Interviewer: How does a binder cover a site that combines greasy helical side chains with a strand and loops whose backbone groups can form hydrogen bonds? That is the problem posed by the DUF1659 domain-containing protein from Peptoniphilus.

The target sequence, possibly one domain of the protein, is: MAVQVKETKLMLKSVFADNSSGVMKRRTVTIKGINSKASKDNLYDLSNGLSPLIVGEFASSSLITEEVLSKNA

The starting minibinder, 88 residues long, is: DHIESLPGLVTGIEERFAMLARRFERARRAGDRRAFRRYRRKLRRSVRGAFRFIAALHLTFDPGERENMRAIRRLRRSVEAVERYLQQ

Backbone model:
């Protein structure tokens, strides 16, 4: 009867400010399938490593946790 | 504003490398020494950054995530090709 966490999924969301068109646009990159043991430092480094590879300036990085819930009898 | 998968991100990175390579080649052919040095530096920095990004991806993903691992291998091959181009 108790609700339990069946699965925990992690995603890294990195936001970049793209001003190349003369209009400020937010470019969001979401990376799924993140190892649950990855440290926040590693995830921030991943976002920083992405910065020279993509159009735009790095604005923020977020760790998104998704918990899949279930109810067992 | 949009959400990208890792394969889609790799495509975008490859497109940026292609753009930089075209600008580098254009500057070389024009004899524009200042632009040539600038784009060579950008390409070299991007290659180093890409290898660091690949290493960070390996620390970040479960090895069992096959689609992600395939995307990482694809990116590595693309970056290695740019690196070889720069050595010519």
């Amino acid at each position: 009867m108790a609700v339990q966490v069946k699965e925990t999924k992690l995603m890294l969301k990195s936001v970049f400010a793209d001003n190349s068109s003369g209009v400020m646009k937010r470019r969001t990159v979401t990376i799924k399938g993140i190892n649950s043991k990855a440290s926040k430092d590693n995830l921030y480094d991943l976002s920083n490593g992405l910065s020279p590879l993509i159009v735009g300036e790095f604005a923020s990085s977020s760790l998104i946790t998704e918990e899949v819930l279930s109810k067992n009898a | 504003d949009h959400i990208e998968s890792l394969p889609g991100l790799v495509t975008g990175i490859e497109e940026r490398f292609a753009m930089l390579a075209r600008r580098f080649e254009r500057a070389r052919r024009a004899g524009d020494r200042r632009a040539f040095r600038r784009y060579r530096r950008k390409l070299r920095r991007s290659v180093r950054g890409a290898f660091r990004f690949i290493a960070a991806l390996h620390l970040t993903f479960d090895p069992g995530e096959r689609e992600n691992m395939r995307a990482i291998r694809r990116l590595r091959r693309s970056v290695e090709a740019v690196e070889r181009y720069l050595q010519q």

Designer: Every structure and outcome here comes from a computational prediction, not a measurement. Each candidate is built on the best design so far, the reference, and compared with it. Substitutions are always in the binder.

Interviewer: What does Ala56Leu do in helix 2?

Designer: It scores far above the start and becomes the reference. Alanine touches target Leu46; leucine keeps that contact and reaches Asp45 too. The longer side chain probably covers more of the target's helix.

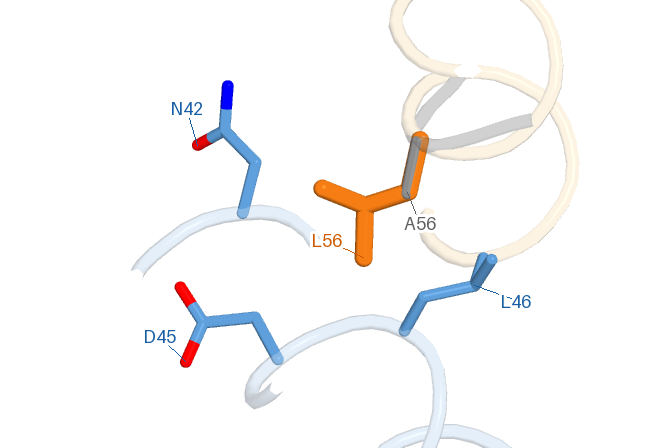
Ala56Leu beside target Asn42, Asp45 and Leu46, with the old side chain gray, the new one orange and target residues blue. These views use one predicted model apiece and draw its polar contacts as dashes; the discussion ignores those that don't recur across predictions.

Interviewer: And Asp1Val, in the opening loop?

Designer: That scores level with the reference, which stays. The salt bridge to target Arg27 goes while the backbone hydrogen bond to Thr28 remains, so the charge seems dispensable.

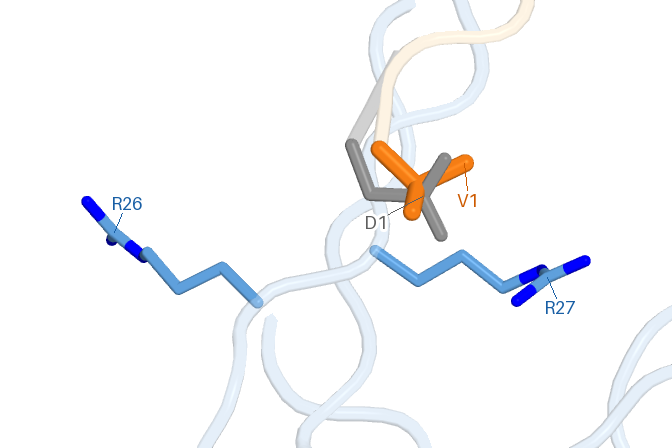
Asp1Val beside target Arg26 and Arg27.

Interviewer: What about Phe24Lys in helix 1?

Designer: It scores below the reference. Neither residue has a lasting contact with the target, and binder Asp1 even gains a salt bridge to target Arg26, so the contacts don't explain it. Phenylalanine may support the binder's own fold.

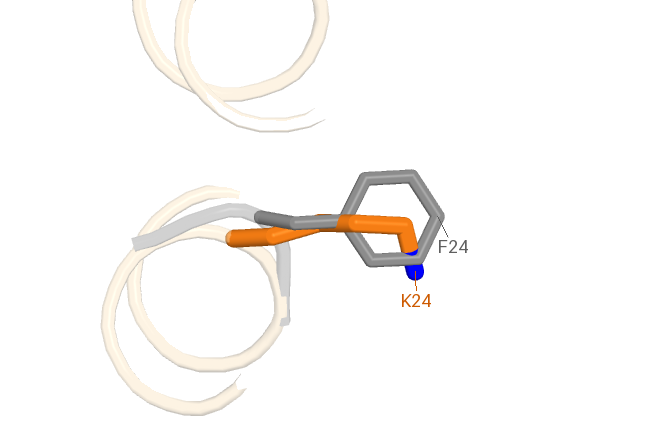
Phe24Lys, with no target residue near enough to draw.

Interviewer: Suppose Ile13His in helix 1 comes with Thr60Ser in helix 2.

Designer: The pair scores below the reference. Histidine still meets target Leu53. Serine keeps the backbone bond to target Asn35 but loses threonine's contacts with Ile34 and Leu46, and other contacts shift. Both substitutions reduce hydrophobic character, and either could be responsible.

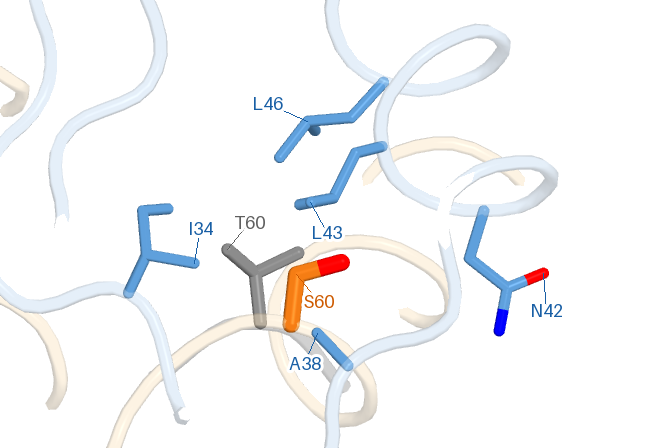
Thr60Ser among target Ile34, Ala38, Asn42, Leu43 and Leu46.

Interviewer: How do Phe53Gly in helix 2 and Asn68Leu in helix 3 fare together?

Designer: They score far below the reference, and the binder can no longer be placed reliably. Before, Phe53 lies against target Leu46, Leu50 and Leu53, and Asn68 hydrogen-bonds to the backbone of target Lys32. Losing the ring plausibly hollows out the interface, but its effect isn't isolated.

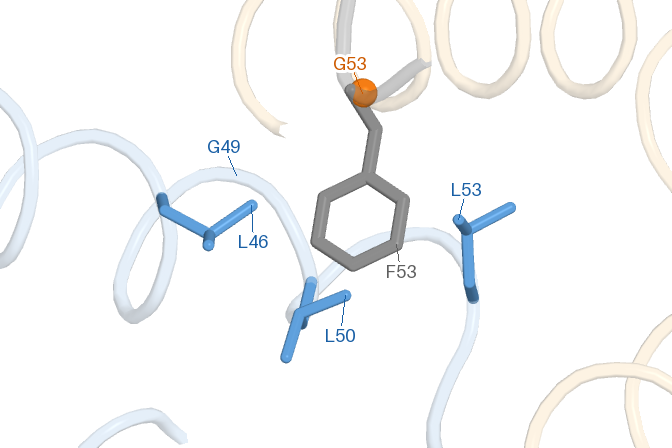
Phe53Gly facing target Leu46, Gly49, Leu50 and Leu53.

Interviewer: And Leu9Tyr in helix 1, with Thr60Leu?

Designer: This candidate scores far below the reference. Tyrosine keeps target Val29 and Leu50 and adds Ile54. Leu60 retains target Asn35 and Leu46 while exchanging Ile34 for Ala38, Asn42 and Leu43. More contacts needn't mean a better fit; one or both side chains may be too bulky.

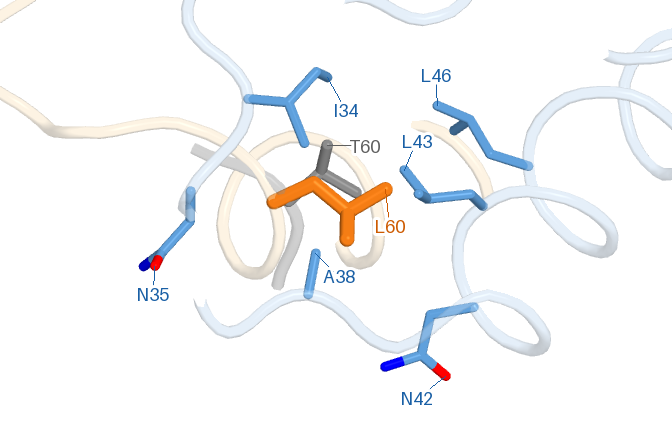
Thr60Leu among target Ile34, Asn35, Ala38, Asn42, Leu43 and Leu46.

Interviewer: What comes of Glu4Asp in the opening loop, with Arg16Tyr in helix 1?

Designer: Together they score above the reference, and both are carried forward. Either acid only grazes target Thr30 and Lys32. Where arginine meets target Ile54, tyrosine spans Leu53, Ile54 and Val55; binder Phe17 and Phe53 also gain target Leu53 and Gly49, respectively. A ring covering hydrophobic surface is the likelier explanation, though neither substitution appears alone.

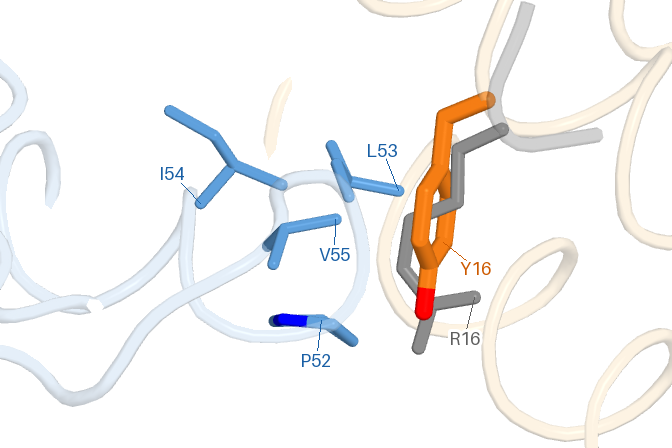
Arg16Tyr beside target Pro52, Leu53, Ile54 and Val55.

Interviewer: Where does Asn68Tyr land?

Designer: About even with the reference, so asparagine stays. In this comparison asparagine only brushes target Lys32 and Gly33, whereas tyrosine bonds to the Lys32 backbone and rests against Gly33, with no evident benefit.

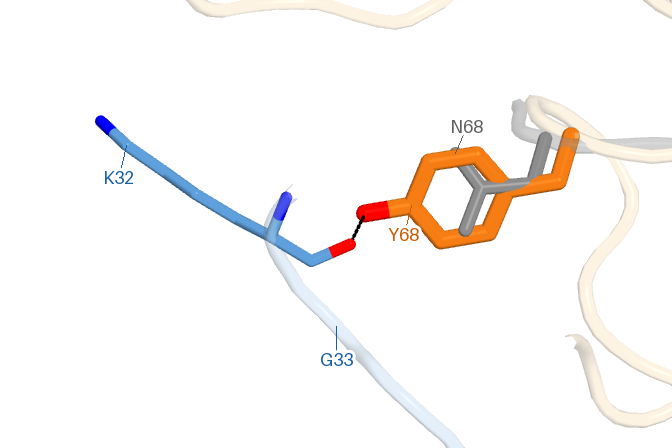
Asn68Tyr near target Lys32 and Gly33.

Interviewer: What about Ile3Gln in the opening loop?

Designer: It scores much the same and isn't kept. Isoleucine touches target Val29 and makes backbone bonds to Thr28 and Thr30; glutamine instead lies against Met11 and Thr30. Binder Asp4 takes over the Thr30 bond, suggesting that this loop can rearrange to compensate.

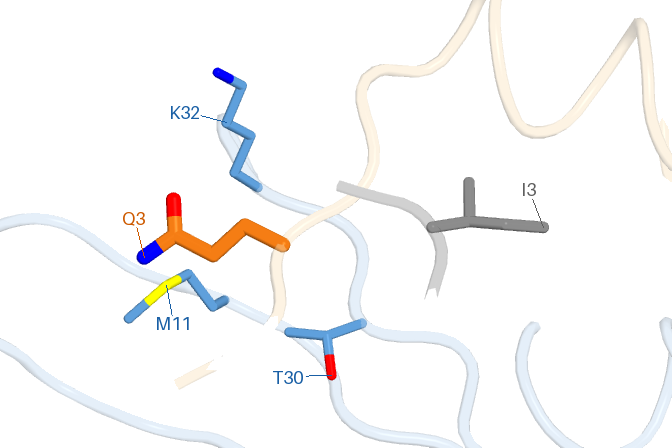
Ile3Gln near target Met11, Thr30 and Lys32, with the old binder laid onto the new pose.

Interviewer: And Ala50Leu in helix 2?

Designer: Leucine scores far below the reference. Alanine sits against target Leu53, but leucine finds no stable contact. Binder Tyr16 also loses target Ile54 and Val55, and binder Leu9 loses target Val29. The extra bulk probably disturbs the surrounding fit.

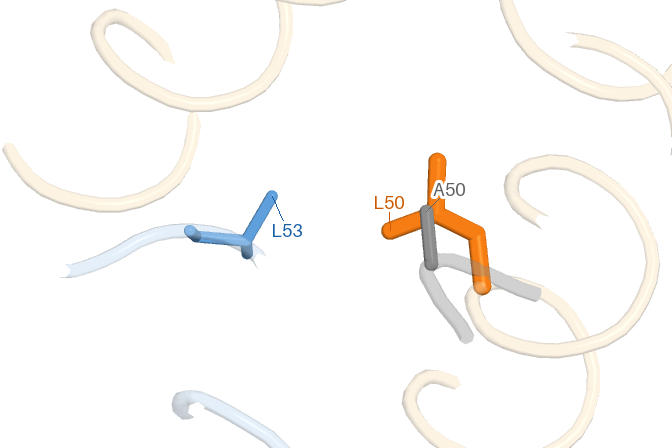
Ala50Leu beside target Leu53.

Interviewer: How does Asp62His do, in the loop after helix 2?

Designer: It scores on a par with the reference, which stands. Both residues merely skim target Asn35, so the side chain seems to matter little.

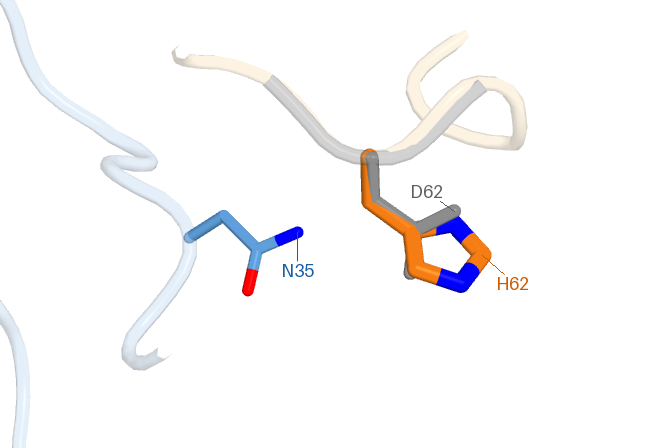
Asp62His near target Asn35.

Interviewer: And Leu59Tyr, late in helix 2?

Designer: There is no clear change, and leucine stays. Either residue sits at the fringe of target Ala38 and Asn42, and the ring adds no firm contact of its own.

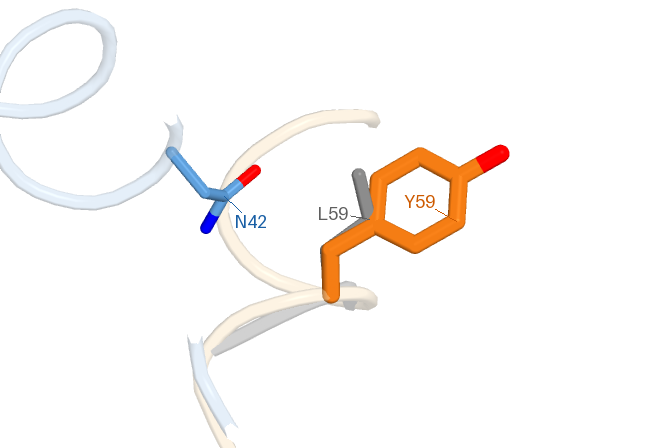
Leu59Tyr near target Asn42.

Interviewer: What happens with Asp1Glu?

Designer: The candidate scores level with the reference and is set aside. Glutamate keeps the backbone bond to target Thr28, adding another to Arg26 and a salt bridge to Arg27, while binder His2 loses target Thr28. As with valine, charge pairing at this tip seems to count for little.

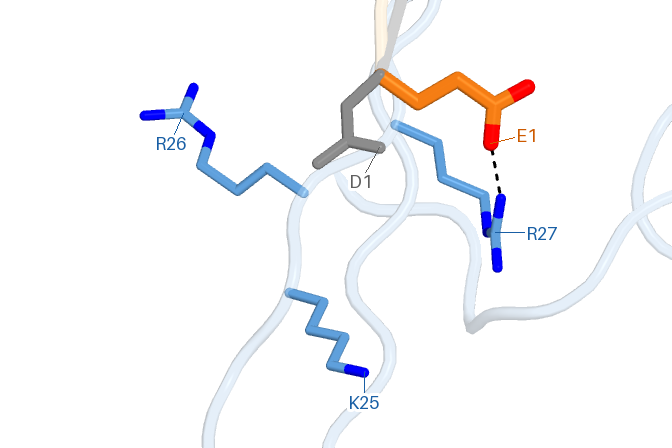
Asp1Glu beside target Lys25, Arg26 and Arg27.

Interviewer: And Ser46Val in the binder's helix 2?

Designer: It roughly ties the reference, so serine remains. Serine's hydrogen bond to the backbone of target Pro52 gives way to faint contact with Pro52 and Leu53. New bonds elsewhere, including binder Ser5 to target Thr30, may offset the loss.

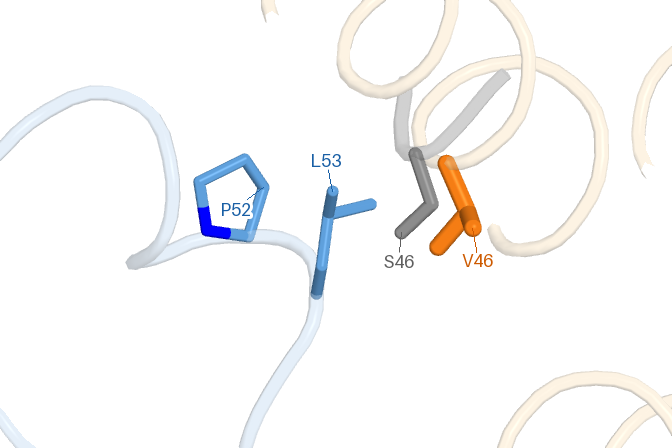
Ser46Val near target Pro52 and Leu53.

Interviewer: Take Leu9Met with Phe61Tyr, the latter in the loop after helix 2.

Designer: That combination scores below the reference. Methionine keeps leucine's contacts with target Val29, Ile31 and Leu50. Phenylalanine nestles against target Ile31, Gly33 and Ile34, whereas tyrosine only brushes Gly33, Ile34 and Asn35. Its hydroxyl may be awkward there, or methionine's flexibility may carry a cost.

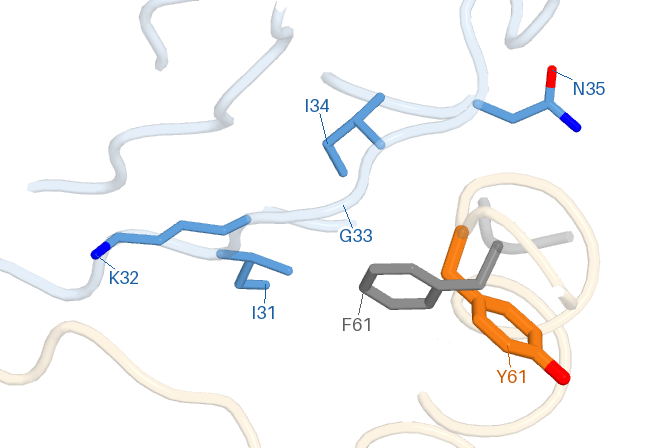
Phe61Tyr beside target Ile31 through Asn35.

Interviewer: What about Phe61Ile?

Designer: Isoleucine scores above the reference and is carried forward. It trades phenylalanine's closer contacts for light ones along target Ile31 through Asn35. Binder Thr60 meanwhile shifts from target Ile34 and Leu46 to Ala38, Asn42 and Leu43. A smaller hydrophobic residue may let this corner settle, but similar shifts occur in lower-scoring candidates, so contacts alone don't explain the gain.

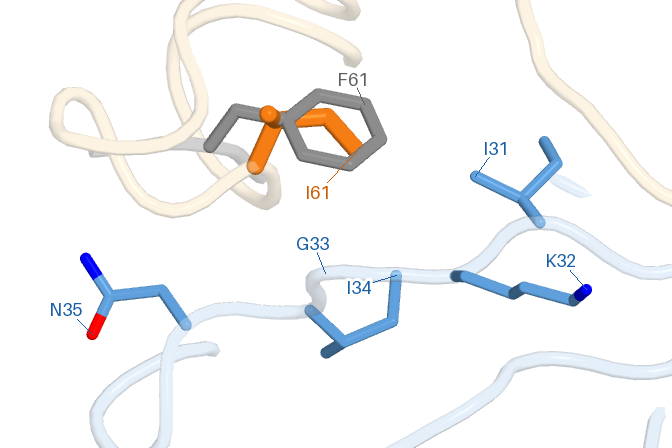
Phe61Ile beside target Ile31 through Asn35.

Interviewer: How do Arg44Leu and Ala50Gly, both in helix 2, compare?

Designer: They score about the same as the reference, and neither is kept. Position 44 has no persistent target contact either way. Glycine loosens alanine's contact with target Leu53, and binder Ser46 loses its bond to target Pro52. At least in this pairing, position 50 tolerates shrinking.

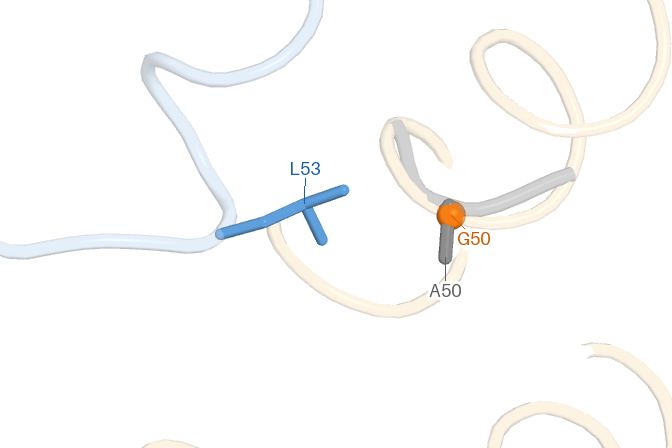
Ala50Gly beside target Leu53.

Interviewer: And Leu9Lys?

Designer: It scores far below the reference. Lysine still reaches target Val29 and Leu50 but loses Ile31, and binder Asp1 and Ile3 lose their backbone bonds to target Thr28. Placing a charge among hydrophobic residues is probably costly and may unsettle the opening loop.

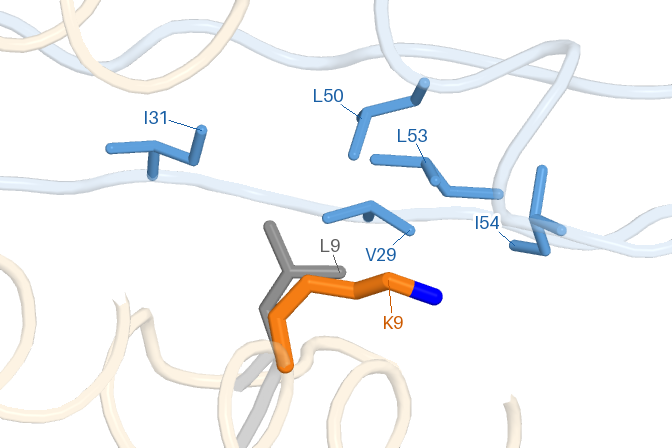
Leu9Lys among target Val29, Ile31, Leu50, Leu53 and Ile54.

Interviewer: Which candidate is best overall?

Designer: The one carrying Glu4Asp, Arg16Tyr, Ala56Leu and Phe61Ile. It scores far above the start, and its interface is predicted with confidence.

Its sequence is: DHIDSLPGLVTGIEEYFAMLARRFERARRAGDRRAFRRYRRKLRRSVRGAFRFIALLHLTIDPGERENMRAIRRLRRSVEAVERYLQQ

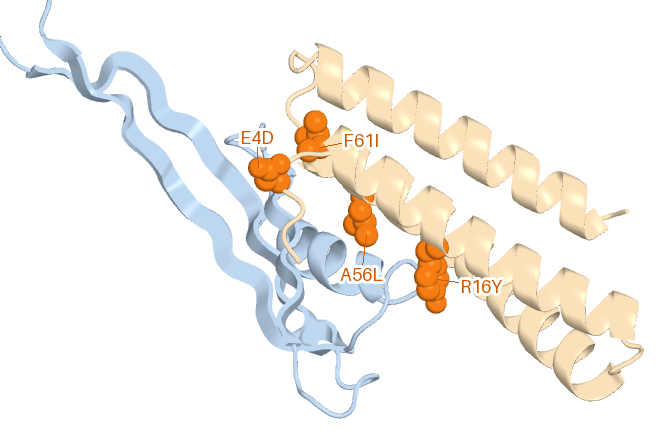
The whole final complex, with the target pale blue, the binder pale orange and side chains that differ from the start as orange spheres.

Interviewer: So what does this target want from a binder?

Designer: The predictions favor well-fitted hydrophobic cover over target Leu46, Leu50 and Leu53. Binder Phe53 spans that patch, flanked by Ile13, Phe17 and Leu57. Leucine at binder position 56 brings the clearest gain, isoleucine is preferred to phenylalanine at 61, and tyrosine at 16 is favored, at least alongside Asp4. Position 9 appears to suit leucine, position 50 a small residue, and position 60 threonine, though its alternatives appear only in pairs.

Around that core, the modelled binder makes backbone hydrogen bonds to target Thr28, Thr30, Gly33 and Asn35, while extra polar contacts at the rim bring no clear gain. The predictions argue against lysine at binder positions 9 or 24, against bulk at 50, and probably against stripping the ring from 53.